# Substitutions in a minibinder against primosomal replication protein C

The site on primosomal replication protein C from Idiomarina posed a problem of mixed chemistry. Its mostly helical surface set leucines and isoleucines among small hydroxyl groups and charges of both signs, so a binder had to cover the greasy patches while accommodating their polar neighbors.

Target sequence: MREILNVTSIQHIEQLLNTLQGRAEQIDGENRKKHRQLSENWFSSSLFSQSSNLAVDYVAETQNLFRQLQKSDNHHAQRYLAEKLSLQLEALNTAFRANRPPKQQQDHRITAQNQLQQMHQQLVTYRDYERRLTENLDTAAAGNNPTMIQSAQQRLNRCQMAIDSLEKKISRYEEG

Starting design, a 64-residue minibinder: NSDDEDLTEEEIEDLVYEAVALFHLSQILRKLGSPSAEIFYRRALRIARKYPRAAPRVPAEMAQ

Backbone model:
């Protein structure tokens, strides 16, 4: 697979990222003027590796993710990166438009949207595990060790079954 | 009457930019065999139909 991104797709994703950068700079500027900080837990740690008081640092992580997607030629990595990028763009745009944390919730109140977003974040976690298991299988295959190949394949298959189950739950949840 | 209040022209354009970007990502995910493609596609479509005011290049599929 040579190219999964064409010029039009790249232009539109960059356009959204540029908009998010401007919003982030505005939020950080307003927070500085009011002597406020972005909460360190404004976004889920399963979705963003960054933990920062500045909104621009979260946009920078998403920009790096997009650059990684553009350079990737591994099918599983591309799927993981594209899914994570989609979730990060959604989360940033939602939070920056509201100019507040993505969710404020009481312990005993969970909206349908919160549950769906948690499932999507869990899916990203499983895709990362799938990616690592695929790399382990490739390593075992390169070493031509039948026992290790079978073990790596079984772990990957179980991971893919869990992903499939989660994706079916997500589909049923969105359709009602 | 009140549920369309407080969305500025700028905010609507941001949503449309998101919808167009998610549409393109959904097509990429579809080529990669990800069922998540349909989730992002439907979200993009929902936004584009609610706010038909154009981003400059809304795909025809999204404009309906």
């Amino acid at each position: 697979m040579r190219e999964i991104l064409n010029v039009t797709s790249i232009q539109h994703i960059e356009q959204l990222l540029n908009t998010l950068q401007g919003r982030a700079e505005q939020i950080d500027g307003e927070n500085r003027k009011k002597h406020r900080q972005l909460s360190e837990n404004w976004f889920s740690s399963s979705l963003f590796s960054q933990s920062s008081n500045l909104a621009v640092d979260y946009v920078a992580e998403t920009q790096n993710l997009f650059r990684q997607l553009q350079k990737s030629d591994n099918h599983h990595a591309q799927r993981y990166l594209a899914e994570k990028l989609s979730l990060q763009l959604e989360a940033l745009n939602t939070a920056f438009r509201a100019n507040r944390p993505p969710k404020q919730q009481q312990d005993h109140r969970i909206t349908a949207q919160n549950q769906l977003q948690q499932m999507h974040q869990q899916l990203v976690t499983y895709r990362d595990y799938e990616r690592r298991l695929t790399e382990n299988l490739d390593t075992a295959a390169a070493g031509n060790n039948p026992t290790m190949i079978q073990s790596a394949q079984q772990r990957l298959n179980r991971c893919q079954m869990a992903i499939d189950s989660l994706e079916k739950k997500i589909s049923r949840y969105e359709e009602g | 009457n009140s549920d369309d209040e407080d969305l500025t022209e700028e905010e609507i354009e941001d949503l449309v930019y998101e919808a167009v970007a998610l549409f393109h990502l959904s097509q990429i995910l579809r080529k990669l065999g990800s069922p998540s493609a349909e989730i992002f596609y439907r979200r993009a479509l929902r936004i584009a139909r609610k706010y038909p005011r154009a981003a400059p290049r809304v795909p025809a599929e999204m404009a309906q």

The binder's first helix lay along the site, with its Leu25, Ile28, Leu29 and Leu32 toward one end and Glu11, Asp14 and Glu18 toward the other. A loop and the second helix added contacts near the target's Glu83 and Glu90. All structures and binding effects here came from computation, and none was measured. Each round altered the running best, initially the starting design, and was compared with it. Substituted residues always belonged to the binder.

Round 1. Phe40→Tyr was predicted to be harmful. On the second helix, phenylalanine had rested against the target's Ser86, Leu87 and Glu90. Tyrosine kept Ser86 and hydrogen-bonded to the target's His120, but left Leu87 and Glu90. The new bond apparently did not repay the lost packing, and Phe40 stayed.

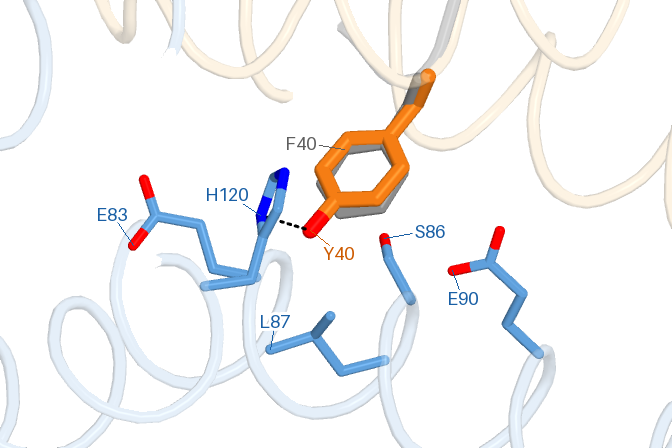
Phe40→Tyr beside the target's Ser86, Leu87, Glu90 and His120, with the old side chain gray, the new one orange and target residues blue. In every panel, a dashed line is a polar contact in that particular model; some don't hold up in repeat predictions, and the text doesn't count them.

Round 2. Leu25→Thr with Ser36→Lys was computed to be neutral and was not kept. Threonine held on to the target's Ile13, gave up Leu85 and turned a nonpolar contact with Ser86 into a hydrogen bond. Lysine, on the second helix, added a salt bridge to the target's Glu83. The binder also shifted, and gains may have masked losses.

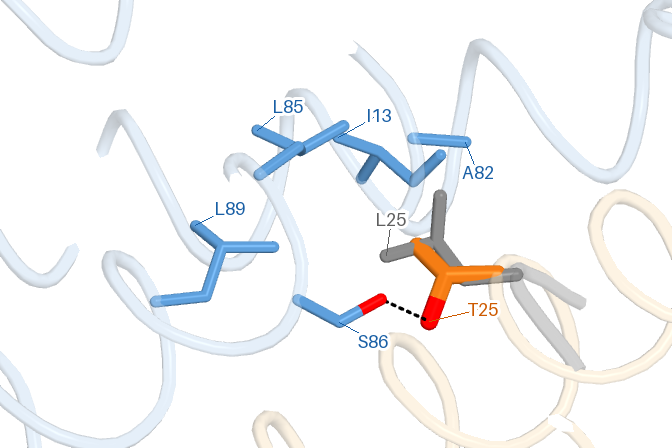
Leu25→Thr among the target's Ile13, Leu85 and Ser86.

Round 3. With Glu11→Ile and Leu29→Val, the design was predicted to bind worse, and both were dropped. Isoleucine still touched the target's Arg97, and valine still met Ala82 and Glu83. Removing an acid near arginine or shortening a packed side chain could have cost something, but the unchanged partners did not explain the result.

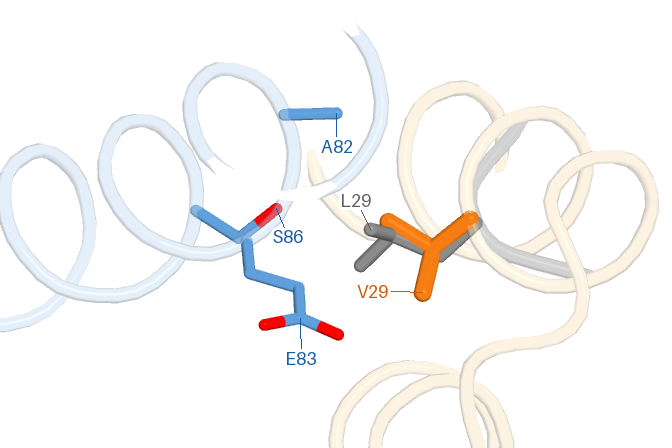
Leu29→Val near the target's Ala82, Glu83 and Ser86, with the old binder overlaid on the new pose.

Round 4. Ile28→Val with Ser34→Tyr was computed to be unfavorable. Valine preserved the contacts with the target's loop residues Ile4 and Leu5. In the binder's loop, tyrosine stayed against the target's Arg79 but lacked serine's hydrogen bond to Glu83. That loss was a plausible cause, though the smaller valine could have contributed. Neither was retained.

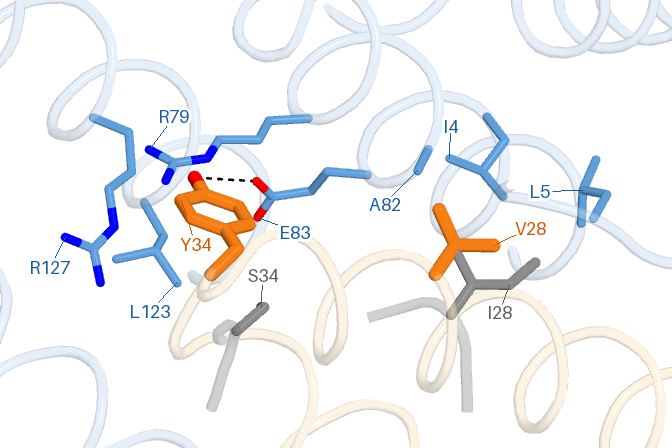
Ile28→Val and Ser34→Tyr with the target's Ile4, Leu5, Arg79 and Glu83.

Round 5. Arg42→Trp was predicted to be harmless, although the binder moved on the target. This second-helix arginine had only grazed the target's Glu174 and Glu175, and tryptophan found no lasting partner. The position seemed peripheral, and the running best stood.

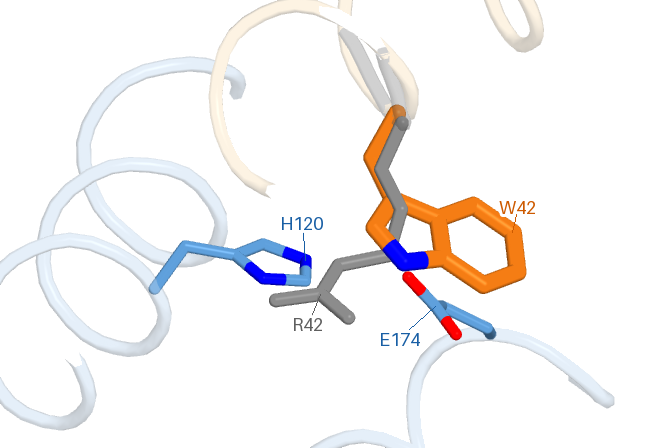
Arg42→Trp near the target's His120 and Glu174, with the old binder superimposed on the new pose.

Round 6. Shortening Glu18→Asp was predicted to weaken binding and was discarded. Glutamate had touched the target's Leu16, hydrogen-bonded to Asn93 and paired with Arg97, while lying near the like charge of Glu90. Aspartate kept Leu16 and formed salt bridges with both Arg23 and Arg97, yet lost Asn93. Reaching Asn93 may have mattered more than extra charge pairing.

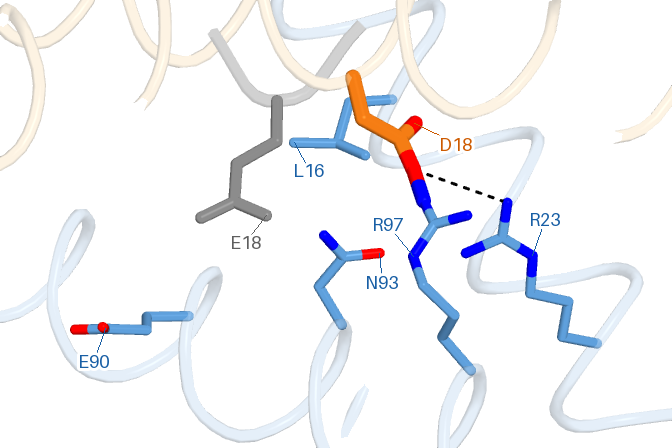
Glu18→Asp amid the target's Leu16, Arg23, Glu90, Asn93 and Arg97.

Round 7. Phe40→Leu was computed to be unfavorable. Leucine reached only the target's Ser86, and the binder's Ile39 lost contact with the target's His120. Like tyrosine, leucine abandoned Leu87 and Glu90, suggesting that this spot needed phenylalanine's particular shape as well as its hydrophobicity. Phe40 remained.

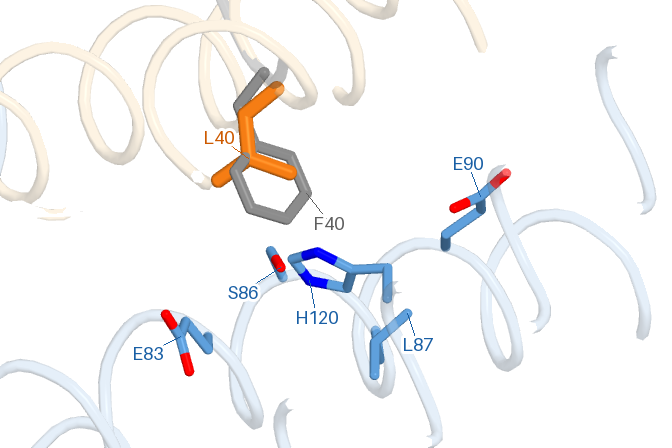
Phe40→Leu beside the target's Ser86, Leu87, Glu90 and His120.

Round 8. Asp14→Met was predicted to be helpful and entered the running best. Aspartate, on the first helix, had made a salt bridge with the target's Arg23. Methionine spread across Thr19, Arg23, Asn93 and Arg97, with a backbone hydrogen bond to Asn93. Arginine has a stretch of hydrocarbon behind its charge, and covering such surfaces with a flexible nonpolar chain probably outweighed an exposed ion pair.

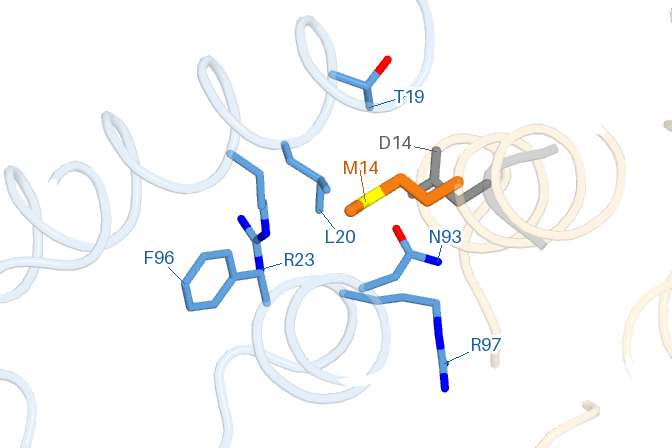
Asp14→Met among the target's Thr19, Arg23, Asn93 and Arg97.

Round 9. Glu13→Ala with Met14→Ile gave a design predicted to bind worse. Position 13 had no stable target contact in either form. Isoleucine retained the target's Thr19 and Arg23 and the backbone bond, but no longer lay against Asn93 or Arg97, and the binder's Glu18 lost its hydrogen bond to Asn93. The shorter, branched chain was the likelier cause, though it was not tested alone. Glu13 and Met14 stayed.

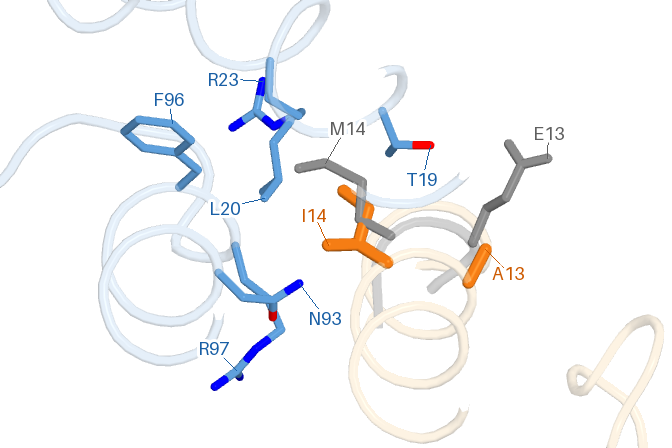
Met14→Ile, made with Glu13→Ala, near the target's Thr19, Arg23, Asn93 and Arg97.

Round 10. Asp6→Gly with Ile28→Thr was predicted to be harmless but was not adopted. Position 6, in a loop, engaged nothing consistently. Threonine let go of the target's Leu5 while staying against Ile4 and hydrogen-bonding to its backbone. Loops often leave backbone groups available, and this bond may have offset the reduced nonpolar contact.

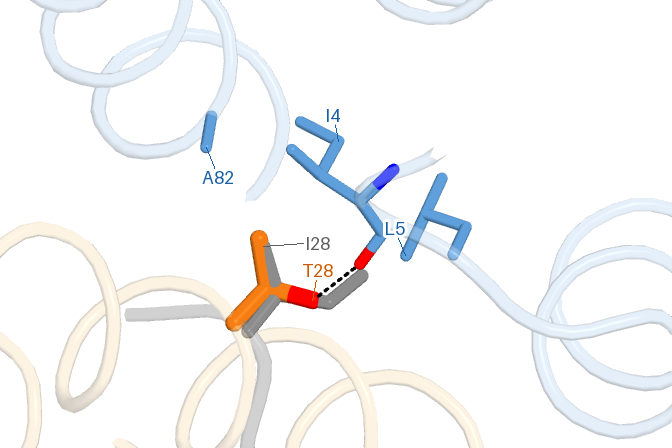
Ile28→Thr next to the target's Ile4, Leu5 and Ala82.

Round 11. Ser36→Asn left predicted binding essentially unchanged. In the running best, serine hydrogen-bonded to the target's His120, whereas asparagine bonded to Glu83 and touched Leu123. It looked like an even exchange of polar partners, and serine was kept.

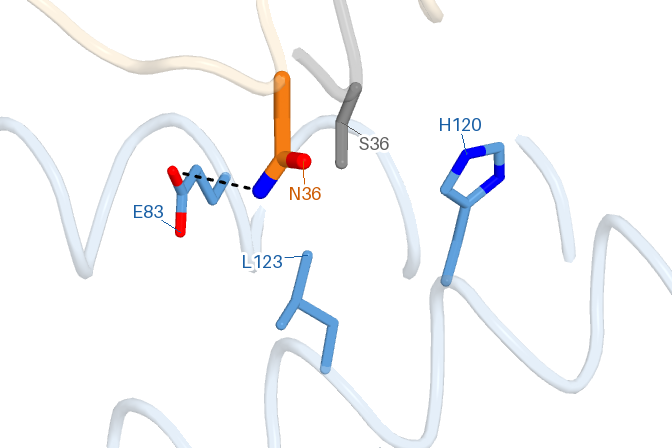
Ser36→Asn with the target's Glu83, His120 and Leu123.

Round 12. Arg43→Gln was computed to be neutral. On the second helix, arginine had leaned against the target's Glu90 and formed a salt bridge with it. Glutamine offered a hydrogen bond instead, so a positive charge seemed dispensable here. The running best did not change.

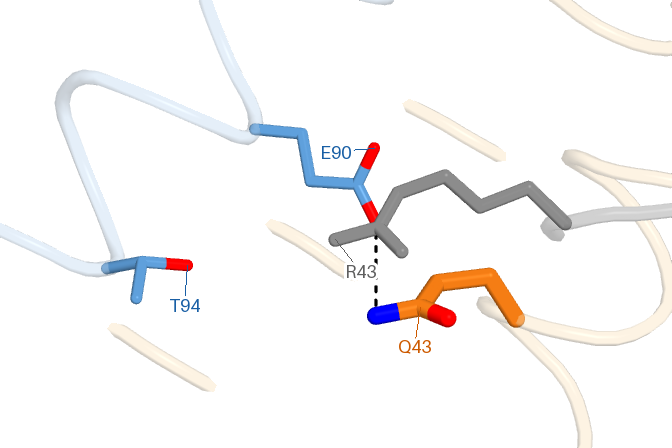
Arg43→Gln near the target's Glu90 and Thr94.

Round 13. Ser34→Arg was predicted to be harmless and was not carried forward. Arginine replaced the hydrogen bond to the target's Glu83 with a salt bridge, but brought its charge close to the target's Arg79. Attraction and repulsion may have canceled. Unlike tyrosine, it showed that a large residue could sit here while still engaging Glu83.

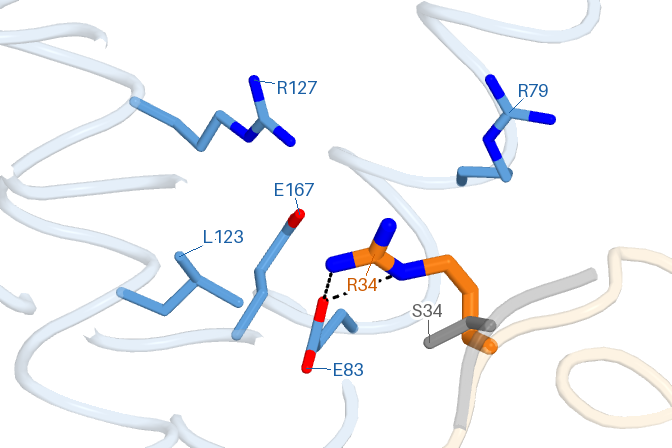
Ser34→Arg beside the target's Arg79 and Glu83.

Round 14. For Glu61→Leu, the computed effect was neutral, and glutamate stayed. Neither side chain on this third-helix position held a target contact. The binder's His24 nevertheless lost its hydrogen bond to the target's Ser9, a caution against reading much into small contact changes far from a substitution.

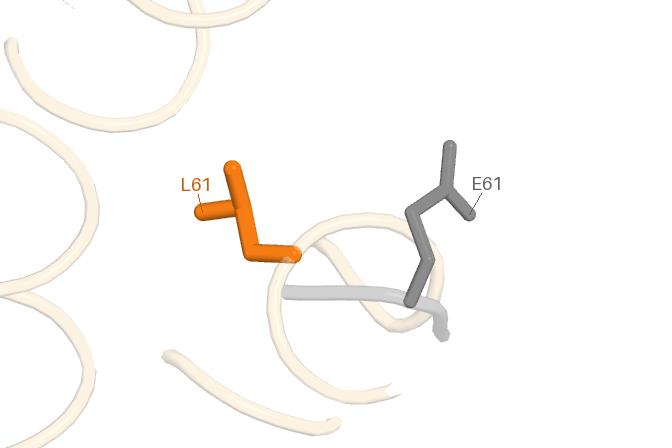
Glu61→Leu, with no target residue near enough to be drawn.

Round 15. Leu25→Tyr was predicted to be severely harmful and was rejected. Leucine had nestled among the target's Ile13, Leu85 and Ser86, but with tyrosine the binder could not be placed reliably. No new contacts could therefore be trusted. Since the smaller threonine had been tolerated alongside Ser36→Lys, excess bulk was a likelier explanation than polarity alone.

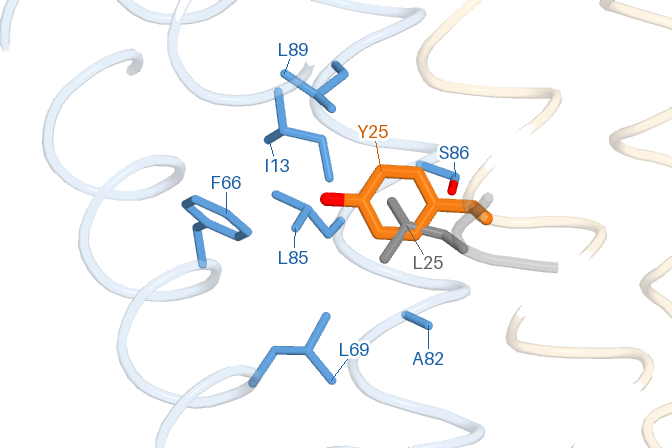
Leu25→Tyr with the target's Ile13, Ala82, Leu85, Ser86 and Leu89.

Round 16. Glu18→Met was computed to make little difference, so glutamate remained. Methionine gave up the hydrogen bond to the target's Asn93, removed the repulsion with Glu90, and lay against Leu16, Glu90 and Asn93. Taken with the aspartate result, this suggested that position 18 needed enough length to reach Asn93, with or without a charge.

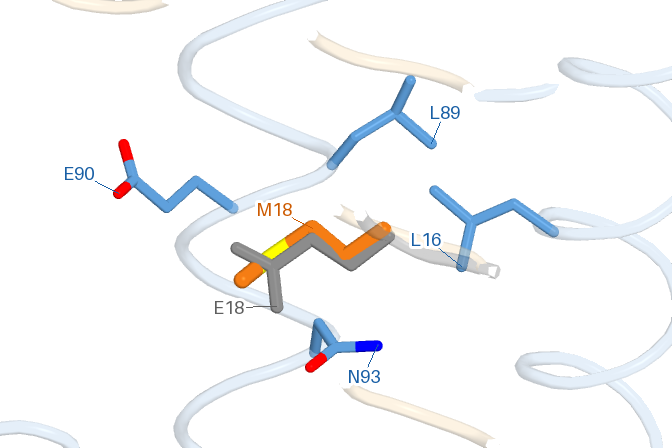
Glu18→Met among the target's Leu16, Leu89, Glu90 and Asn93.

Round 17. Arg43→Tyr was predicted to be harmless and was not taken up. Tyrosine lost the salt bridge and only brushed the target's Glu90. Together with glutamine, it implied that this ion pair contributed little, perhaps because water competed for both charges.

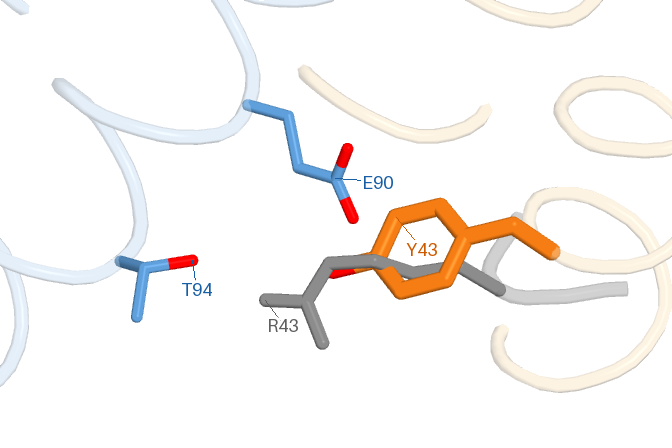
Arg43→Tyr near the target's Glu90 and Thr94.

Round 18. Tyr17→Asp with Ala60→Pro was predicted to bind about as well as the running best, which stood. Tyrosine, on the first helix, had covered the target's Gln15, Leu16 and Thr19. Aspartate made only a hydrogen bond to Thr19, possibly compensating for the lost packing. Position 60, on the third helix, had no persistent target contact before or after.

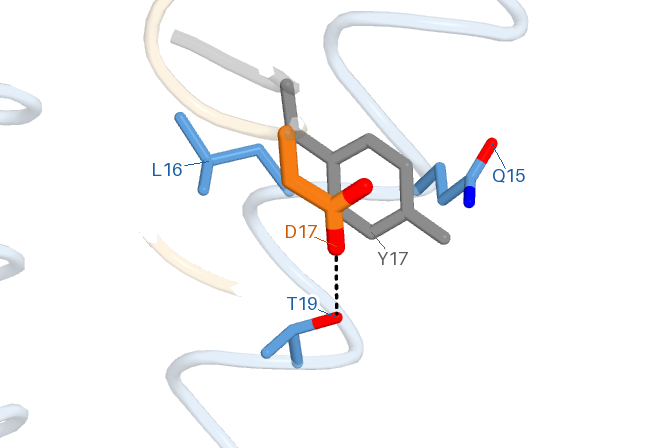
Tyr17→Asp beside the target's Gln15, Leu16 and Thr19.

Round 19. Tyr17→Gln with Pro59→Ala was computed to be favorable, and both entered the running best. Glutamine combined tyrosine's contacts with the target's Gln15 and Leu16 and aspartate's hydrogen bond to Thr19, a plausible source of the gain. Elsewhere, the binder's Ser36 bonded to the target's Glu83, while its Ala21 left the target's Ile13 and Leu16. Position 59 made no regular target contact, but an indirect effect of removing proline could not be excluded.

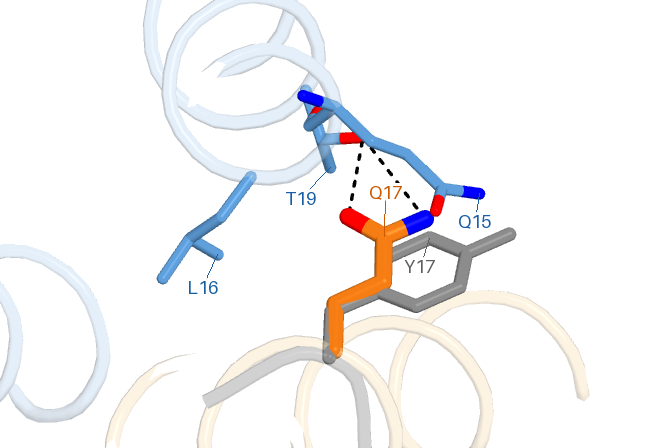
Tyr17→Gln beside the target's Gln15, Leu16 and Thr19.

The best design overall came from round 19 and carried Asp14→Met, Tyr17→Gln and Pro59→Ala. It was predicted to bind far better than the starting design, with a confidently modelled interface.

Final sequence: NSDDEDLTEEEIEMLVQEAVALFHLSQILRKLGSPSAEIFYRRALRIARKYPRAAPRVAAEMAQ

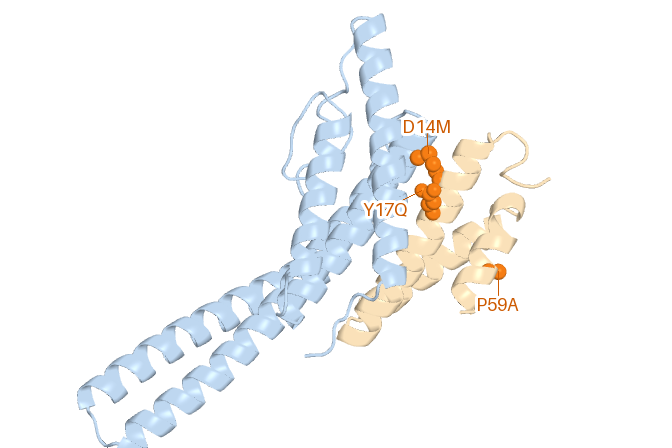
The whole final complex, with the target pale blue, the binder pale orange and the side chains that differ from the start as orange spheres.

For this target, the predictions favored an interface carried by the binder's first helix and supported by Phe40. Position 14 did best with a long, flexible nonpolar chain spanning the target's Thr19, Arg23, Asn93 and Arg97. Position 17 appeared to suit glutamine, able both to pack and to bond to Thr19, although that evidence came from paired substitutions. Position 18 needed the reach of glutamate or methionine, and position 40 preferred phenylalanine against the target's Ser86 and Leu87. Leu25, Ile28, Leu29 and Leu32 covered the nonpolar end of the site, with threonine tolerated at 25 and 28 in paired substitutions. Positions 34 and 36 accepted polar side chains that engaged the target's Glu83, while 42, 43 and 61 seemed permissive.

The predictions argued most strongly against tyrosine at 25, and also against aspartate at 18 and tyrosine or leucine at 40. Isoleucine at 11 or 14, valine at 28 or 29 and tyrosine at 34 were suspect, though never isolated. No added salt bridge came with a predicted improvement, and the favored designs instead had side chains long enough to lie along the target's surface.